# Substitutions in a minibinder against an ArsC family transcriptional regulator

The target was an ArsC family transcriptional regulator from Gammaproteobacteria, or possibly one domain of it. Its binding site was a hydrophobic patch formed by helices and strands and bordered by largely polar loops.

Target sequence: MKMYGIPNCDTVRKARKFLESHDIDYEFHDFKKQGLDIDTIQTWLNKQPLDTLVNKRSTSWKQLSDEQKAALTSGSDLSVLTEMPTLIKRPVLEINASLLIGFSQAEYEELLN

Starting 63-residue minibinder: SRRERYRRLFEKYRRLVKSGEIKGMSRRELERILRDLKEMFEAKFAVLRVADLIEKVEKELNQ

The two are predicted to dock like this:
Amino acid sequence: MKMYGIPNCDTVRKARKFLESHDIDYEFHDFKKQGLDIDTIQTWLNKQPLDTLVNKRSTSWKQLSDEQKAALTSGSDLSVLTEMPTLIKRPVLEINASLLIGFSQAEYEELLN
Amino acid sequence: SRRERYRRLFEKYRRLVKSGEIKGMSRRELERILRDLKEMFEAKFAVLRVADLIEKVEKELNQ
């Protein structure tokens, strides 16, 4: 199981502590230091809609041009997500063939049982 | 019940993985365990814990 995010983010820290406290092994991928390839983003979009993955309330989203927003929404150009990974909600947890976005204590507890 | 069957199988497979016994199992037996674990996952039984076991069994199959 693989978790993607930025390690200093509160939701990421909470998600990591949750998995570790329950002895669940995971690999961590730091978006900011390791980057994020377009093939990974496309795999996520095959499983979840763009509105689920992207934080449209972020400063990063507000900095995008109308053309960039339209290209993301249409799927014609996803490259801005690799250039500005802070657009992506975090953490992103790959669970076998499923994808879990963000952190909720209640949601993570429901998935334990 | 189906959920009780899943709980029994999950505990059995968790012990086999934790003890290292899966390292001595045949490919056919590991594939059976993997099918059962994937069934549990699709049924939403203990998703995080079952996913952890799936990965460990898949790693053993790929050695």

The binder engaged the site through helix 2, helix 3 and the loop between them. All structures and changes in binding described here were computed rather than measured. Each mutant was made from, and compared with, the best design so far, called the template.

## A51R+D52E

The A51R+D52E mutant was predicted to bind far less avidly than the template. In binder helix 3, Ala51 had grazed target Met1 and Ile95, while Asp52 had hydrogen-bonded to the backbone of target Asp25. The mutant could not be placed reliably. Arginine may have crowded the interface, and glutamate retained a negative charge near Asp25.

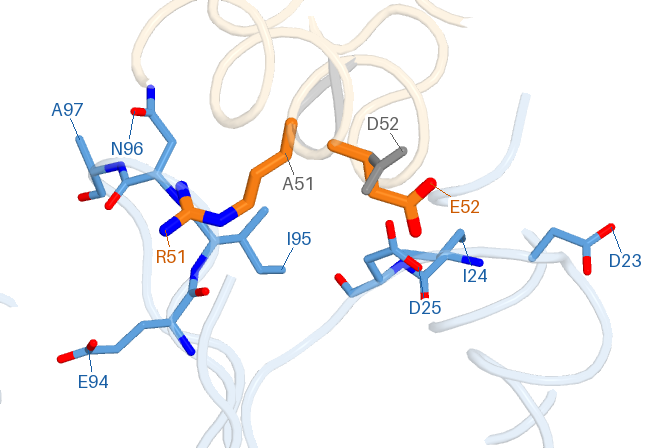
A51R+D52E overlaid on the template pose near target Asp25 and Ile95, with old side chains gray, new ones orange and target residues blue. Only one of the repeated predictions is pictured each time, with dashes for its possible hydrogen bonds; the text counts only contacts that most of the models share.

## K44A+R49Q

The model suggested that K44A+R49Q left affinity much lower. Binder Arg49, in helix 3, had bonded to the backbone of target His22 and rested against Leu112, whereas loop residue Lys44 had only brushed target Asn113. Losing arginine plausibly mattered more, but no dependable pose emerged.

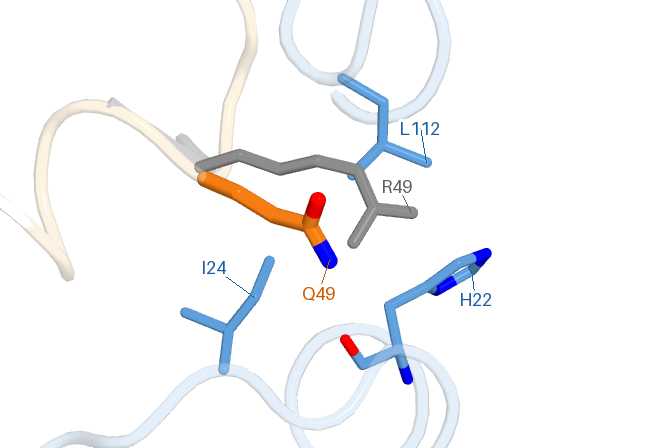
R49Q overlaid on the template pose beside target His22, Ile24 and Leu112.

## R3A+K44E

With R3A+K44E, the binder's predicted grip weakened. Its Arg3, in helix 1, and Lys44 had made only glancing contact with target Asn113. The mutant's placement was uncertain, and these contacts did not explain the loss.

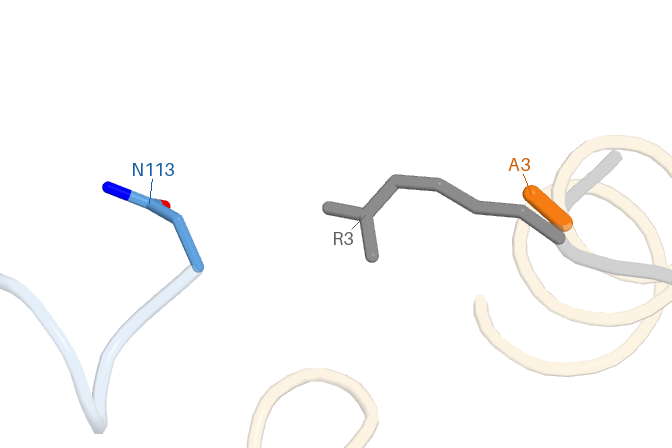
R3A near target Asn113.

## F41K+L48F

The F41K+L48F mutant was expected to show far weaker binding. Binder Phe41, in helix 2, had covered target Ile95 and Asn96. Binder Leu48, in helix 3, had nestled among target Met1, Leu19, Ile24, Ile95, Leu111 and Leu112. No reliable pose resulted. Charged lysine probably suited Ile95 poorly, although neither substitution was tested alone.

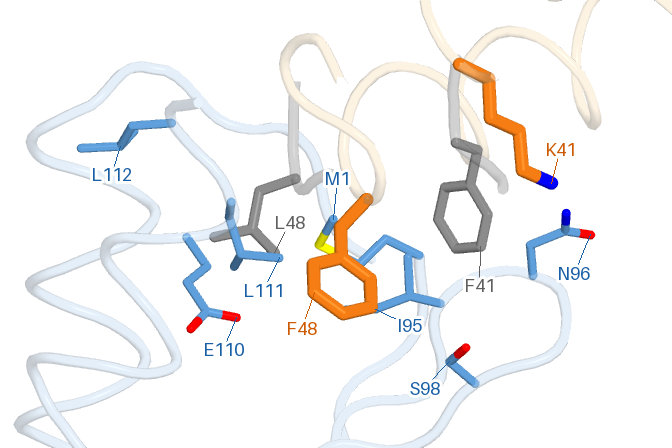
F41K+L48F with target Ile95, Asn96, Leu111 and Leu112.

## A46I+E55V

The A46I+E55V mutant bound less avidly in the model. In the binder loop, Ile46 lay against target Leu112 and Asn113 but lacked alanine's backbone hydrogen bond to Asn113. In helix 3, Val55 could not replace glutamate's bond to the backbone of target Met1. The added packing apparently failed to offset these polar losses.

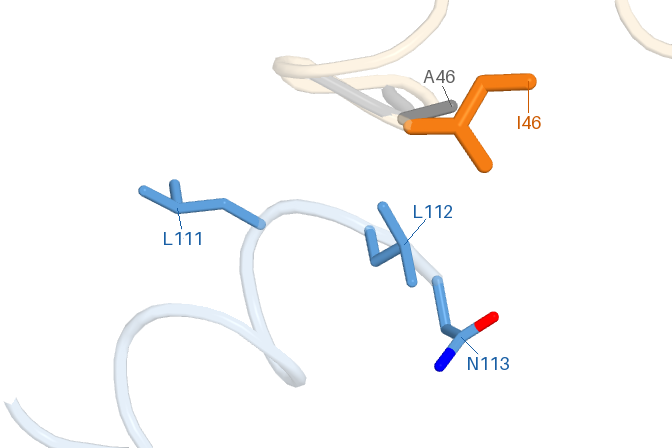
A46I beside target Leu111, Leu112 and Asn113.

## L48M+I54V

Computed affinity fell sharply with L48M+I54V. Binder Leu48 had occupied the hydrophobic patch and shared a backbone hydrogen bond with target Leu111, while Ile54, further along helix 3, had skimmed target Asn96. Flexible methionine may have anchored the helix less well, but the pose was too uncertain to tell.

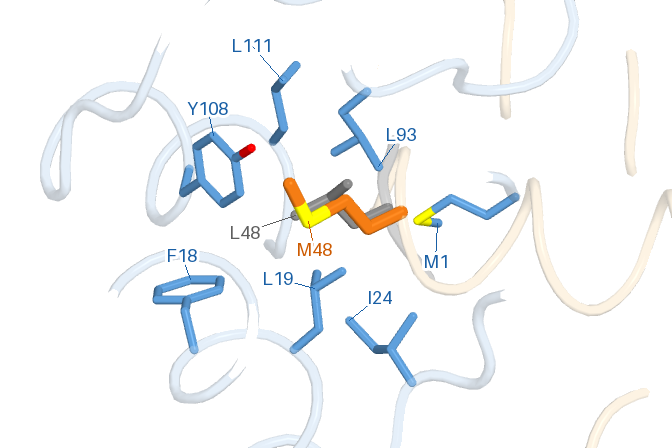
L48M among target Met1, Leu19, Ile24 and Leu111.

## L48Y+I54H

With L48Y+I54H, the binder was predicted to hold the target far less firmly. Both substitutions added polar groups to previously nonpolar side chains. No trustworthy pose was found, although burying a tyrosine hydroxyl in the patch that had held leucine would probably be costly.

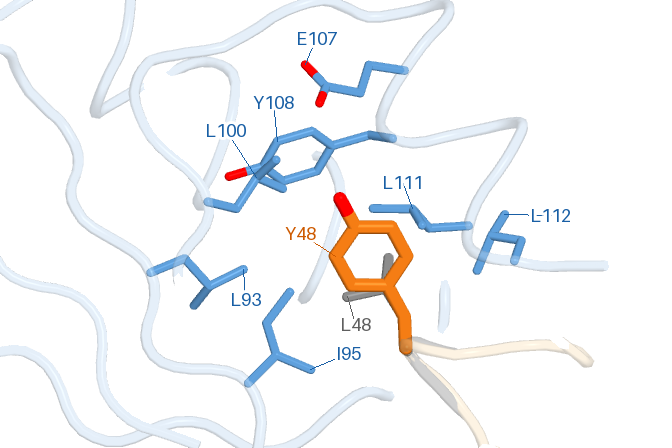
L48Y overlaid on the template pose among target Leu93, Ile95, Tyr108 and Leu111.

## A46R+V47I

Weaker binding was expected of the A46R+V47I mutant. Binder Ala46 and Val47, where the loop entered helix 3, had made packing contacts and backbone hydrogen bonds with target Asn113 and Leu111, respectively. Larger side chains may have hindered this close approach, but the new contacts could not be established.

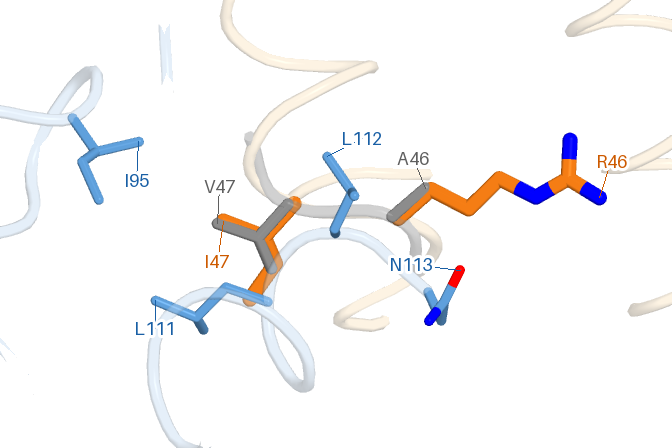
A46R+V47I near target Ile95, Leu111 and Asn113.

## R3K+R49E

The R3K+R49E mutant was predicted to bind less avidly. Binder Glu49 lay against target Ile24 and Leu112 but, lacking arginine's hydrogen-bond donors, lost the bond to the His22 backbone. Binder Lys3 made no lasting contact, and Ala46 lost its packing against target Asn113. A new salt bridge from binder Lys18 to target Asp23 apparently did not compensate.

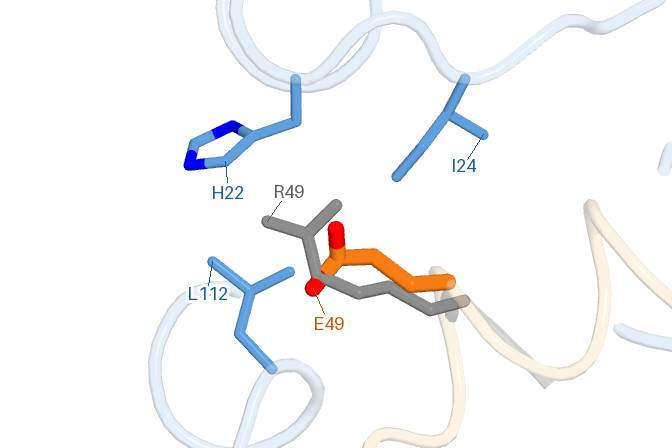
R49E beside target His22, Ile24 and Leu112.

## A46E+L48F

The model suggested that A46E+L48F raised affinity, and this mutant became the template. Binder Phe48 kept leucine's packing partners and also reached target Phe18 and Tyr108, although its backbone bond to Leu111 was lost. Binder Glu46 retained the backbone bond to target Asn113. Binder Phe41, Ala51 and Ile54 gained packing against target Ser98, Ile95 and Asn96, respectively, while Arg49 left target Leu112.

The larger ring probably filled the patch more completely. If so, the earlier F41K+L48F result may have reflected the lysine.

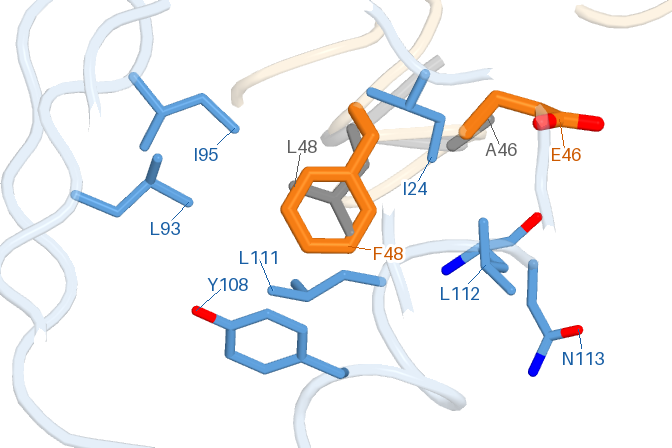
A46E+L48F with target Ile24, Tyr108, Leu111 and Asn113.

## K44G+D52N

With K44G+D52N, the modelled grip improved greatly, and both substitutions were carried forward. In the template, binder Asp52 had sat near the like-charged target Asp25, no longer bonded to it. Neutral Asn52 packed against Asp25 and hydrogen-bonded to its backbone, suggesting that repulsion had been relieved. Binder Gly44, like lysine, scarcely reached target Asn113, but may have helped the loop turn.

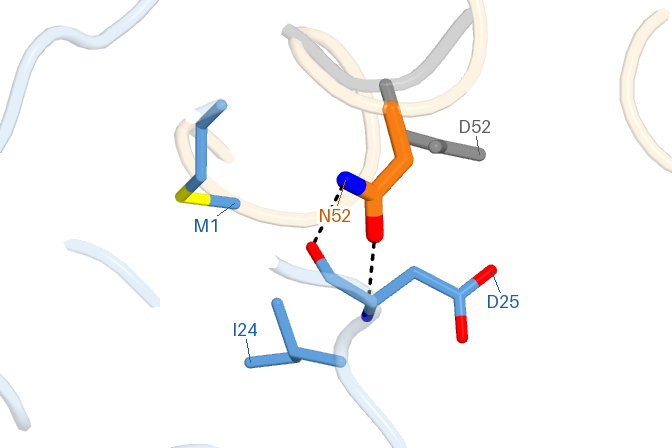
D52N beside target Met1, Ile24 and Asp25.

## F41H+R49E

The F41H+R49E mutant was expected to bind much more weakly. Binder His41, smaller and more polar than phenylalanine, kept contact with target Asn96 but lost Ile95 and Ser98. Binder Glu49 again failed to bond to target His22. Binder Phe48 exchanged target Phe18 for Leu93. Either substitution could have driven the decline.

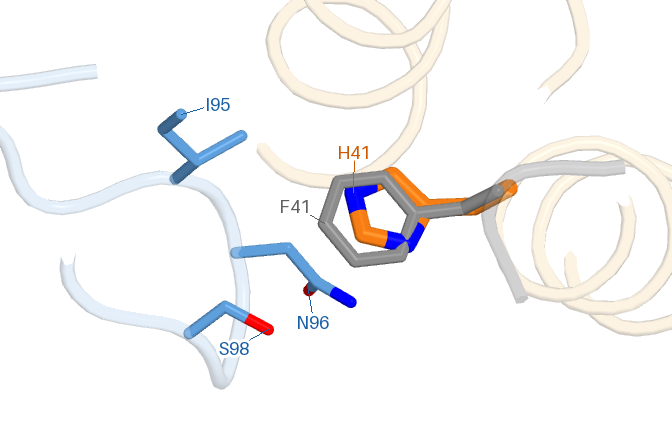
F41H beside target Ile95, Asn96 and Ser98.

## F48L+N52D

The F48L+N52D mutant bound far less avidly in the model. Binder Leu48 regained its backbone bond to target Leu111 but no longer reached Phe18 or Tyr108. Binder Asp52 again faced the charge of target Asp25 without a hydrogen bond, and Arg49 lost its bond to target His22. Because Gly44 and Glu46 remained, this reversion supported the value of Phe48 and Asn52 as a pair.

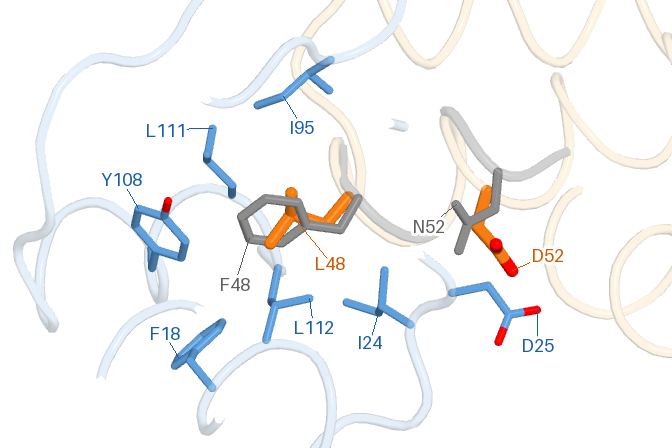
F48L+N52D with target Phe18, Asp25, Tyr108 and Leu111.

## F45E+R49K

Predicted affinity was much lower after F45E+R49K. Binder Lys49 preserved the bond to target His22, and loop position 45 remained at the fringe of target Asn113. Binder Phe41 and Phe48 lost contact with target Ser98 and Leu112, respectively. These modest changes did not fully explain the drop; Phe45 may have supported the binder's own fold.

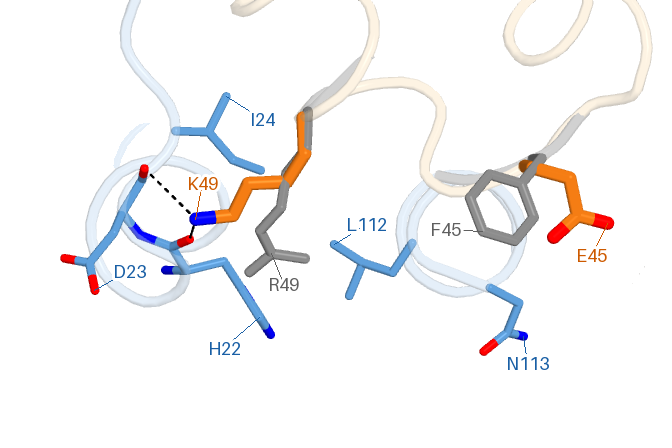
F45E+R49K near target His22, Ile24 and Asn113.

## E46K+E55D

With E46K+E55D, the binder was predicted to grip the target better, and this mutant became the template. Binder Lys46 added packing against target Asn113 while keeping the backbone bond, and the shorter Asp55 still bonded to the backbone of target Met1. Binder Phe48 gained a backbone bond to target Leu111, and Arg49 settled against target Ile24. Together, the substitutions may have seated helix 3 more closely.

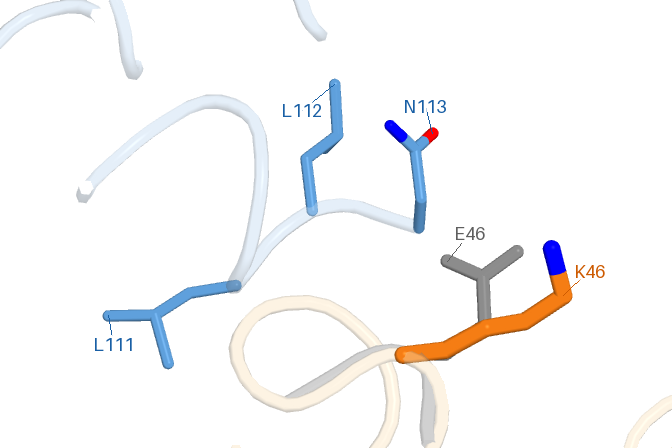
E46K beside target Leu111, Leu112 and Asn113.

## K46L+D55R

The K46L+D55R mutant was expected to show weaker binding. Binder Leu46 reproduced lysine's contacts with target Asn113, whereas Arg55 only grazed target Met1 and Glu27. Loss of the bond to the Met1 backbone, also seen with valine, was the likelier cause.

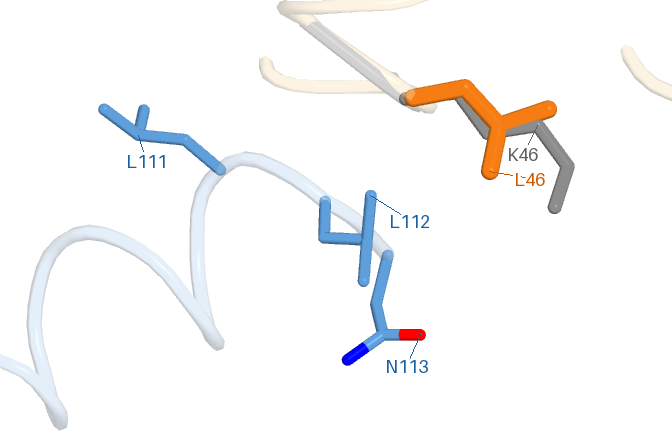
K46L beside target Leu111, Leu112 and Asn113.

## F48Y+R49Q

The F48Y+R49Q mutant was predicted to bind far less avidly. The pose shifted, and binder Tyr48 lost target Phe18, Leu19, Leu93, Tyr108 and Leu112, while binder Phe41 left target Ile95 and Asn96. Binder Gln49 still bonded to target His22, and binder Arg14 and Lys18 formed salt bridges with target Asp23. The patch probably disfavored the added hydroxyl, and contacts at its rim apparently could not compensate.

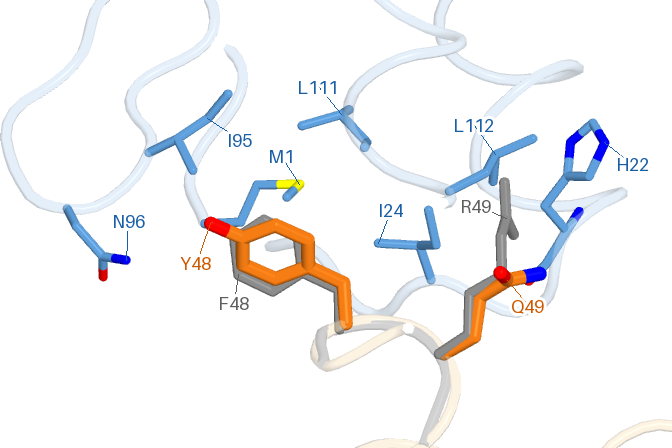
F48Y+R49Q near target His22, Ile24, Ile95 and Leu111, with the template overlaid on the new pose.

## The final design and the target's preferences

The best design was the E46K+E55D mutant, which differed from the start by K44G+A46K+L48F+D52N+E55D. Its interface was modelled with confidence, and its predicted binding was far stronger than that of the starting design.

Final sequence: SRRERYRRLFEKYRRLVKSGEIKGMSRRELERILRDLKEMFEAGFKVFRVANLIDKVEKELNQ

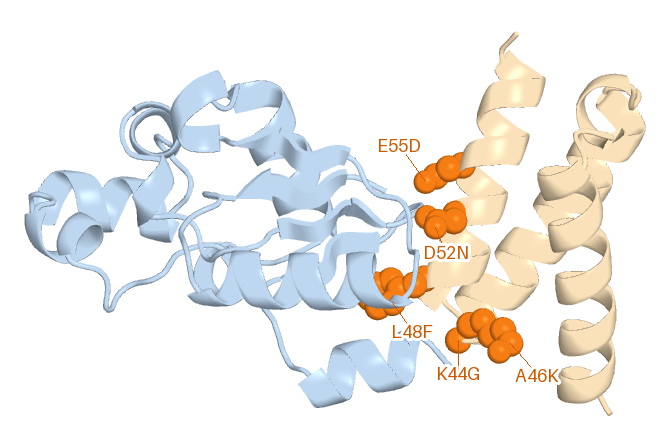
The final complex, with the target pale blue, the binder pale orange and side chains that differ from the start as orange spheres.

The predictions favored an aromatic, nonpolar center, with binder Phe48 filling the hydrophobic patch and Phe41 covering target Ile95, Asn96 and Ser98, supported by binder Val47, Ala51 and Ile54. Around it, they favored hydrogen bonds to the target backbone: binder Arg49 to His22, neutral Asn52 to Asp25, and a carboxylate at position 55 to Met1. Binder Lys56 supplied a salt bridge to target Asp25. The preferred loop carried Gly44, Phe45 and Lys46 and kept its backbone bond to target Asn113.

The predictions argued against polar groups at binder positions 41 and 48, negative charge at 52, extra bulk at 47 or 51, replacement of Arg49, and side chains at 55 that could not accept a hydrogen bond. Because every mutant carried two substitutions, these preferences for individual positions remained inferences.